# Designing an antibody Fv against an ACT domain-containing protein

The target is an ACT domain-containing protein from Pseudonocardia.

Target sequence: MSITADRPTTFSFPTTSGGPADIAARMPRRHTVVTGDGIDGVMQLATALQTCGRTLREFSVDVREGVAYSSVTCTMSMTPAEADEFESRMLALPGVLAVDPY

Starting Fv, with VH and VL each numbered sequentially: VH: EVQLVESGGGLVQPGGSLRLSCAASGFYFQLFKMNWVRQAPGKGLEWVGEIRAELQSDTTHYAESVKGRFTISRDDSKNSLYLQMNSLKTEDTAVYYCARLRDPHVEISPDLTEDEPWGQGTTVTVSS VL: DIVMTQTPLSLSVTPGQPASISCKSSQSLVYSNGKTYLNWVLQKPGQSPQRLIYEVSNRDSGVPDRFSGSGSGTDFTLKISRVEAEDVGVYYCMQTLSPTTFGQGTKLEIK

Predicted structure:
Amino acid sequence: MSITADRPTTFSFPTTSGGPADIAARMPRRHTVVTGDGIDGVMQLATALQTCGRTLREFSVDVREGVAYSSVTCTMSMTPAEADEFESRMLALPGVLAVDPY
Amino acid sequence: EVQLVESGGGLVQPGGSLRLSCAASGFYFQLFKMNWVRQAPGKGLEWVGEIRAELQSDTTHYAESVKGRFTISRDDSKNSLYLQMNSLKTEDTAVYYCARLRDPHVEISPDLTEDEPWGQGTTVTVSS
Amino acid sequence: DIVMTQTPLSLSVTPGQPASISCKSSQSLVYSNGKTYLNWVLQKPGQSPQRLIYEVSNRDSGVPDRFSGSGSGTDFTLKISRVEAEDVGVYYCMQTLSPTTFGQGTKLEIK
Repeated sequence: MSITADRPTTFSFPTTSGGPADIAARMPRRHTVVTGDGIDGVMQLATALQTCGRTLREFSVDVREGVAYSSVTCTMSMTPAEADEFESRMLALPGVLAVDPY
Repeated sequence: EVQLVESGGGLVQPGGSLRLSCAASGFYFQLFKMNWVRQAPGKGLEWVGEIRAELQSDTTHYAESVKGRFTISRDDSKNSLYLQMNSLKTEDTAVYYCARLRDPHVEISPDLTEDEPWGQGTTVTVSS
Repeated sequence: DIVMTQTPLSLSVTPGQPASISCKSSQSLVYSNGKTYLNWVLQKPGQSPQRLIYEVSNRDSGVPDRFSGSGSGTDFTLKISRVEAEDVGVYYCMQTLSPTTFGQGTKLEIK
């Protein structure tokens, strides 16, 4: 019996996605994911990204003393459908405040 | 409690300058695009301009009627939005509101976007 | 800029009767994320504007269910099923694709 929710929440892309139109629109897409949980939130995001099954092309973290939020910026090759799913799943993670697609 | 409070309005002569401020509280100000909207006496609402969140490099856009004369800025450390108005004209006479309006370019948690706050407004009168 | 055209510009209604306000946009308000950025805003006499409806049909908290929004693409409607005295004010449709623009406003009065 689990009494508490798992602290880290994992994320993975659907294993199958899109038809030919989706594949044709695959390109590098950069996102900034904002968390209100400080370094704990950043580590949760990093864990989620580690398990997503895509190669990260860029990855950076901004955690600053005295700032109300922290952020993770990443770039992955995605279709529009995968980008929509990524944004939705990131926003569903505990402590995530915003997702900014560049 | 989410609040926006405008200040700095007043009487100014044509050609003059005025700086409006908007103090924000009760939300993560730096995540949001902020807007100035004005309303001339007896007229409808007119968007003046916007400044996007700091993550988007504080990009600004302006209504054509004010472009080149008005400058929007923000200071996220003070939760403050500013409107610098130069070369004022009589047609700039209005109540000026600051507002947090939806930005389609940023996906913000629904819990943080439930309200769409507007300030109470500050009156600018441009008259000889 | 996206032009927002409201009709009618003035509406005088007997209490308890329905009211309907139309808003047309000069181009689609559907953004690439599938959402439609059309809002309805009410300005009551002597007050600041306040949002009633977002994303075409979603009522904000505290907005009575006699208010409903509908439409798609470029044609939108706000309906009040039974107008009450407290509904007096000016109603604006507003789109928030950049740059934000407003309709001309519809003044609702009680007969």

All structures and outcomes here come from computed predictions, not from measurements of binding.

## VH S109R

What happens when Ser109 in CDR-H3 becomes arginine?

The design is predicted to bind better. Both residues rest against target Leu97 and share a backbone hydrogen bond with it. Arginine adds a hydrogen bond to the backbone of target Val96, so the gain may come from a long side chain reaching a partner that serine cannot. This design becomes the template, the best so far and the basis for further replacements.

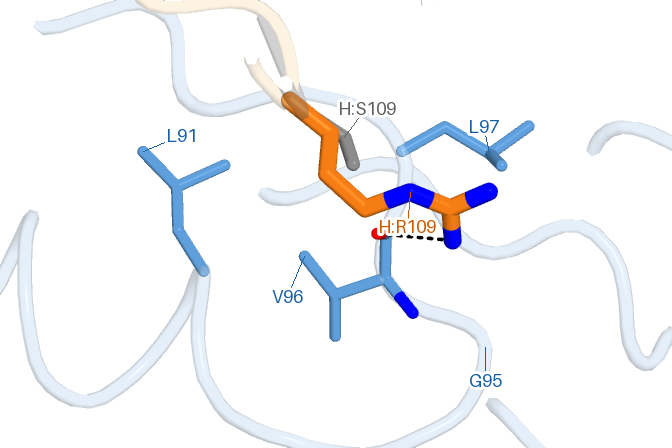
VH S109R near target Leu91, Gly95, Val96 and Leu97, with the old side chain in gray, the new one in orange and target residues in blue. Here and below, any dashes link polar atoms that lie close in one sampled model; the text follows the consensus of the predictions, so the two can differ.

## VH E107L

How does leucine compare with glutamate at position 107 of CDR-H3?

E107L is expected to enhance affinity. Glu107 puts a negative charge close to target Glu87. Leucine keeps the backbone hydrogen bond with target Val99 and settles against Glu87, Leu91 and Val99, probably exchanging repulsion for nonpolar contact. Elsewhere, VH Leu55 loses touch with target Thr32, and VH Ile108 with target Ala98. The template now carries S109R+E107L.

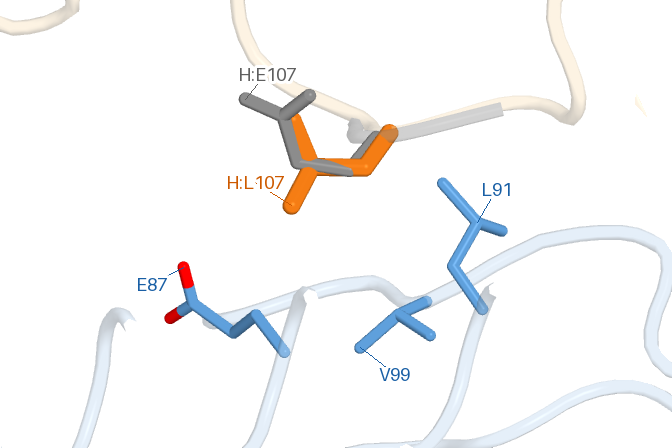
VH E107L beside target Glu87, Leu91 and Val99.

## VH L31D

What does aspartate do in place of Leu31 in CDR-H1?

It is predicted to destabilize the complex severely. Leu31 lies against target Val34 and Leu97, whereas the aspartate design cannot be placed reliably, leaving its contacts unknown. A short, charged side chain is likely a poor partner for these hydrophobic strand residues. The template keeps Leu31.

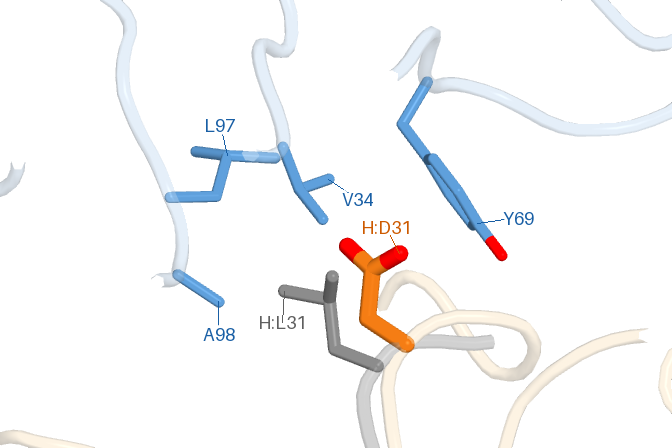
VH L31D overlaid on the template's pose, with target Val34, Tyr69, Leu97 and Ala98.

## VH R109I

What if Arg109 in CDR-H3 becomes isoleucine?

This replacement is expected to hurt a great deal. Isoleucine retains both the backbone hydrogen bond and the packing with target Leu97. VH Ile108 gains contact with target Ala98, while VH Leu55 parts from target Tyr69. These shifts hardly explain so large a drop, although a branched, nonpolar side chain lacks arginine's reach and hydrogen-bonding groups. Arg109 stays.

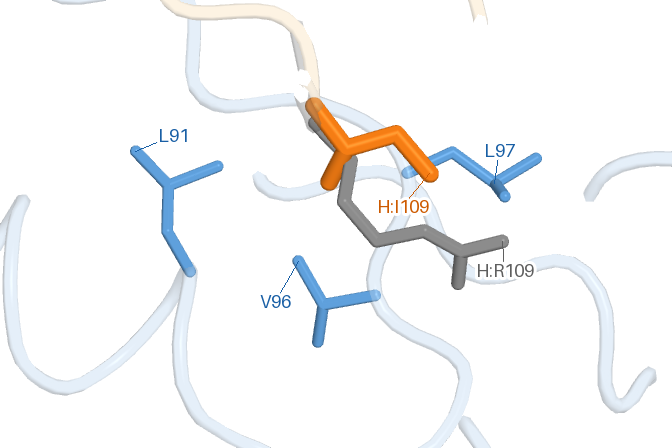
VH R109I with target Leu91, Val96 and Leu97.

## VH L55M

How does the design fare with methionine for Leu55 in CDR-H2?

Predicted binding is about the same. Leucine touches target Tyr69, while methionine meets target Thr32 and Val34 and uses its backbone to hydrogen bond with Tyr102. One set of contacts seems to be traded for another of similar worth, and the template retains leucine.

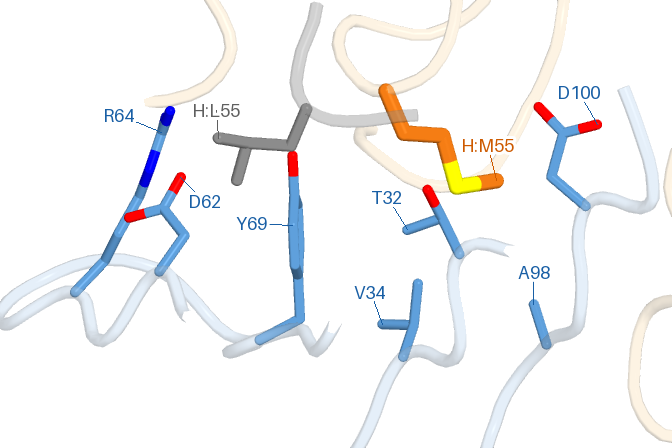
VH L55M among target residues including Thr32, Val34 and Tyr69.

## VH L107I

What follows from changing Leu107 in CDR-H3 to its isomer, isoleucine?

L107I is expected neither to help nor to hurt. Contact with target Glu87 and the backbone hydrogen bond with Val99 persist, but packing against Leu91 and Val99 disappears. VH Tyr28 and Leu55 also lose target Ala68 and Tyr69, respectively. This tolerance suggests that removing the negative charge matters more than leucine's exact fit. The template is unchanged.

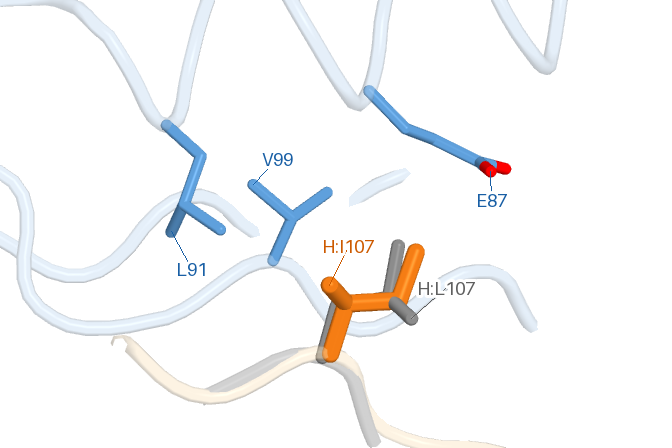
VH L107I next to target Glu87, Leu91 and Val99.

## VH L112V

What is the effect of valine in place of Leu112 in CDR-H3?

The design is predicted to bind far worse. Leu112 leans on target Leu97, but with valine no dependable binding arrangement emerges. The shorter side chain may fail to reach Leu97, or its branching near the backbone may disturb the loop, though there are no contacts to confirm either idea. Leu112 is kept.

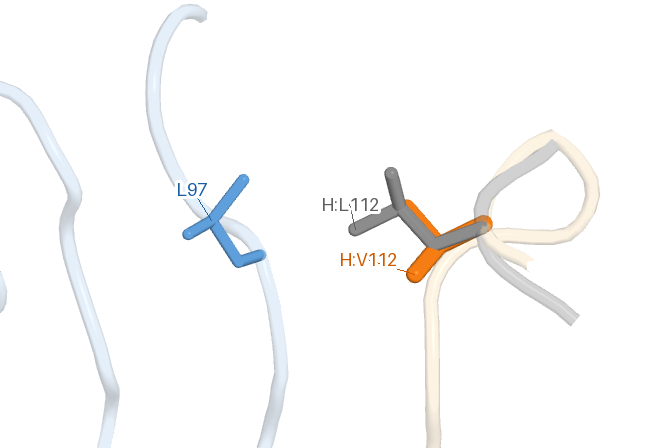
VH L112V with target Leu97.

## VH L107M

How does methionine compare with Leu107 in CDR-H3?

Expected affinity is essentially unchanged. Methionine still touches target Glu87 and Leu91, and it keeps the backbone hydrogen bond with Val99 without packing against that residue. VH Arg52 gains a salt bridge with target Asp100, and VH Tyr28 loses target Ala68. Position 107 appears to accept several nonpolar shapes. Leucine remains in the template.

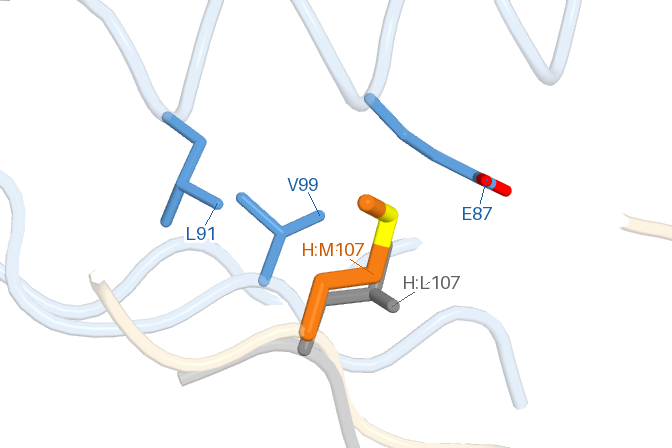
VH L107M alongside target Glu87, Leu91 and Val99.

## VH S57R

What happens when arginine replaces Ser57 in CDR-H2?

The complex is predicted to be about as stable as before. Serine has no consistent partner on the target, whereas arginine reaches target Tyr102. Contact with this terminal residue may be too loose to repay the cost of restraining a flexible side chain. S57R is not carried forward.

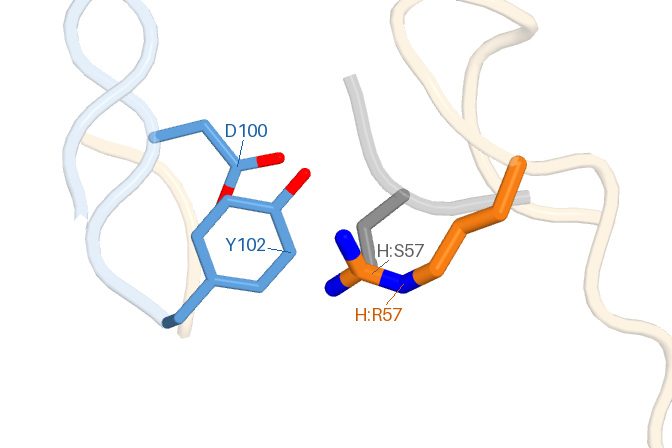
VH S57R near target Asp100 and Tyr102.

## VH R109S

With Leu107 in place, what if Arg109 in CDR-H3 returns to serine?

The reversal is expected to reduce affinity. Serine preserves the packing and backbone hydrogen bond with target Leu97, while target Tyr69 switches partners from VH Leu55 to VH Leu31. Arginine's bond to target Val96 is not seen in this comparison, so it may be intermittent and is only a tentative explanation. The result agrees with S109R, and the template keeps arginine.

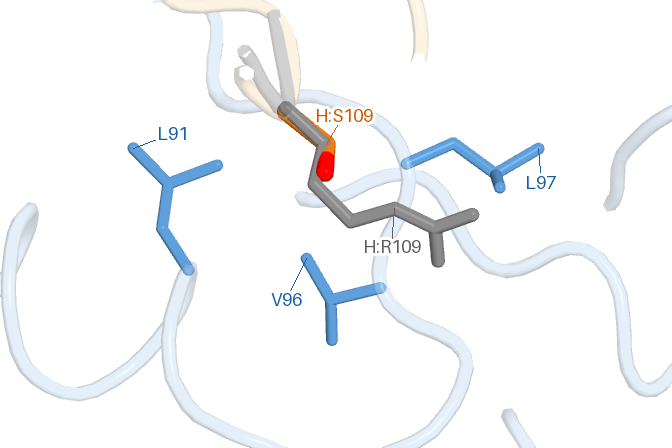
VH R109S beside target Leu91, Val96 and Leu97.

## VH L31F

How does phenylalanine fare in place of Leu31 in CDR-H1?

L31F is predicted to destabilize the complex greatly. The ring keeps leucine's contacts with target Val34 and Leu97 and adds Tyr69 and Ala98, while VH Leu55 loses Tyr69. Touching more residues need not mean fitting better, as the bulky ring may crowd the site. Taken with L31D, this suggests that both size and hydrophobicity matter here. Leu31 stays.

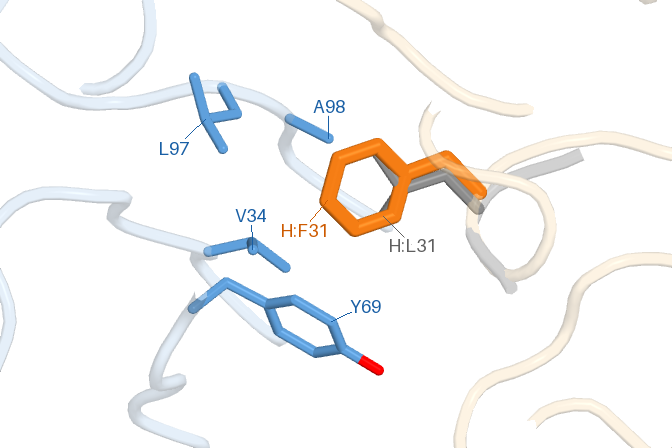
VH L31F with the template overlaid on the new pose, showing target Val34, Tyr69, Leu97 and Ala98.

## VH L112F

What comes of replacing Leu112 in CDR-H3 with phenylalanine?

This design is predicted to bind worse. Phenylalanine lies against target Leu97 as leucine does, and VH Leu31 picks up target Tyr69, so the contacts do not account for the decline. Since the smaller valine is also disfavored, leucine's size and shape probably suit this spot. The template stands.

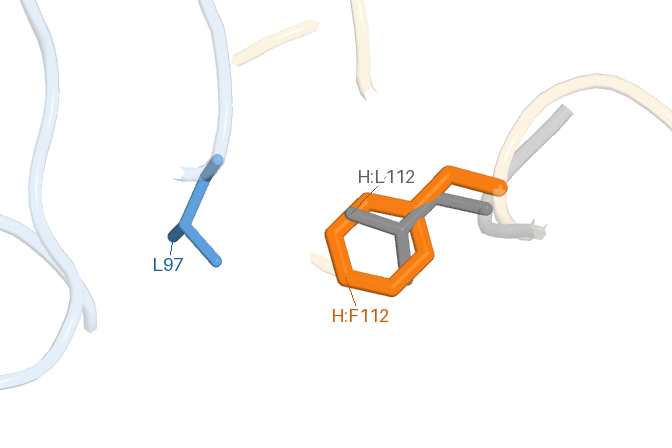
VH L112F next to target Leu97.

## VH V106I

What does isoleucine do in place of Val106 in CDR-H3?

V106I is expected to help. Valine touches target Asp100, and isoleucine extends that contact to Ala98. VH Leu55 also regains target Thr32. The extra carbon plausibly fills space along the target strand while preserving valine's branching. This replacement joins the template.

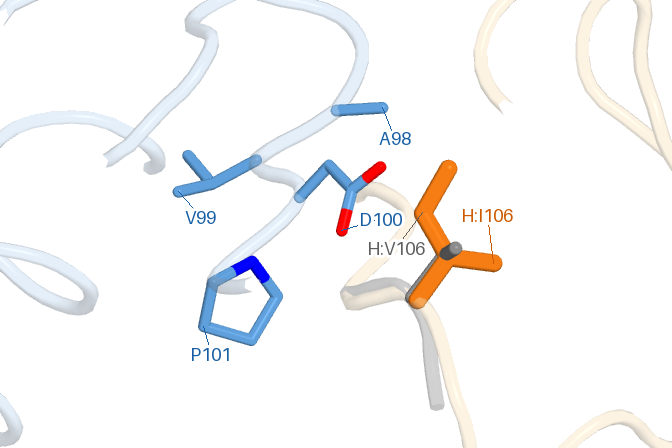
VH V106I along target Ala98, Val99, Asp100 and Pro101.

## VH R109Y

How does tyrosine compare with Arg109 in CDR-H3?

Tyrosine is expected to reduce affinity. The packing and backbone hydrogen bond with target Leu97 survive, but the bond to the backbone of target Val96 is lost. Tyrosine can donate a hydrogen bond, yet its rigid ring probably cannot position the donor as arginine does. Arg109 is retained.

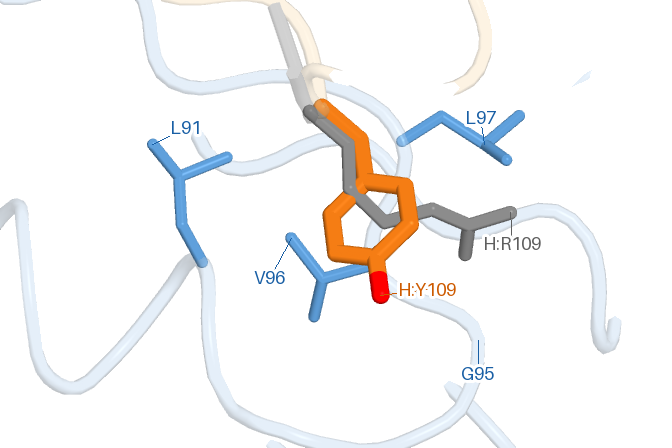
VH R109Y near target Leu91, Gly95, Val96 and Leu97.

## VH V106I+E107L+S109R

The best design carries V106I+E107L+S109R, all in CDR-H3, with VL unchanged. It is predicted to bind far better than the starting Fv, and its interface is modelled with confidence.

Final sequences: VH: EVQLVESGGGLVQPGGSLRLSCAASGFYFQLFKMNWVRQAPGKGLEWVGEIRAELQSDTTHYAESVKGRFTISRDDSKNSLYLQMNSLKTEDTAVYYCARLRDPHILIRPDLTEDEPWGQGTTVTVSS VL: DIVMTQTPLSLSVTPGQPASISCKSSQSLVYSNGKTYLNWVLQKPGQSPQRLIYEVSNRDSGVPDRFSGSGSGTDFTLKISRVEAEDVGVYYCMQTLSPTTFGQGTKLEIK

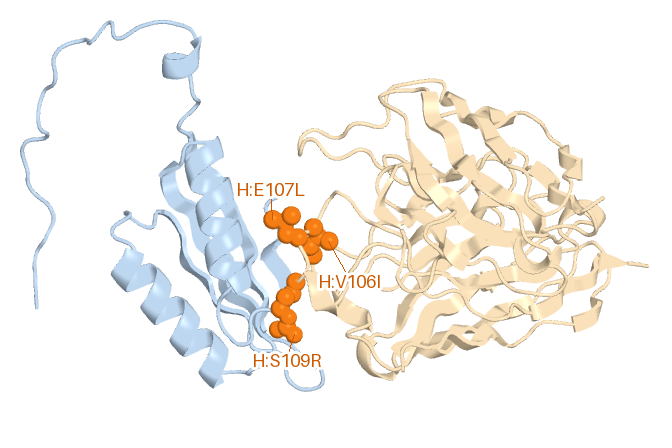
The whole complex, with the target in pale blue, the Fv in pale orange and the side chains of VH V106I+E107L+S109R as orange spheres.

## What this target wants from a binder

The predictions favor a CDR-H3 that runs along the target strand from Leu97 to Asp100, with backbone hydrogen bonds joining VH 107 to target Val99 and VH 109 to target Leu97. At VH 106 they prefer isoleucine to valine. At VH 107, beside target Glu87, they favor a nonpolar side chain, with leucine, isoleucine and methionine about equal. At VH 109 they prefer arginine, perhaps because it can reach the backbone of target Val96.

Target Leu97 is a hub, contacted by VH Tyr28, Leu31, Arg109 and Leu112, and leucine is the favored residue among those tried at both 31 and 112. Around this core, VH Gln30 meets target Tyr69, VH Glu54 forms a salt bridge with target Arg64, and VH Leu55 lies against target Thr32, Val34 and Asp100. Methionine at VH 55 and arginine at VH 57 make new contacts without a predicted gain.

The predictions argue against acidic residues at VH 31 or 107, phenylalanine at 31 or 112, valine at 112, and serine, tyrosine or isoleucine at 109.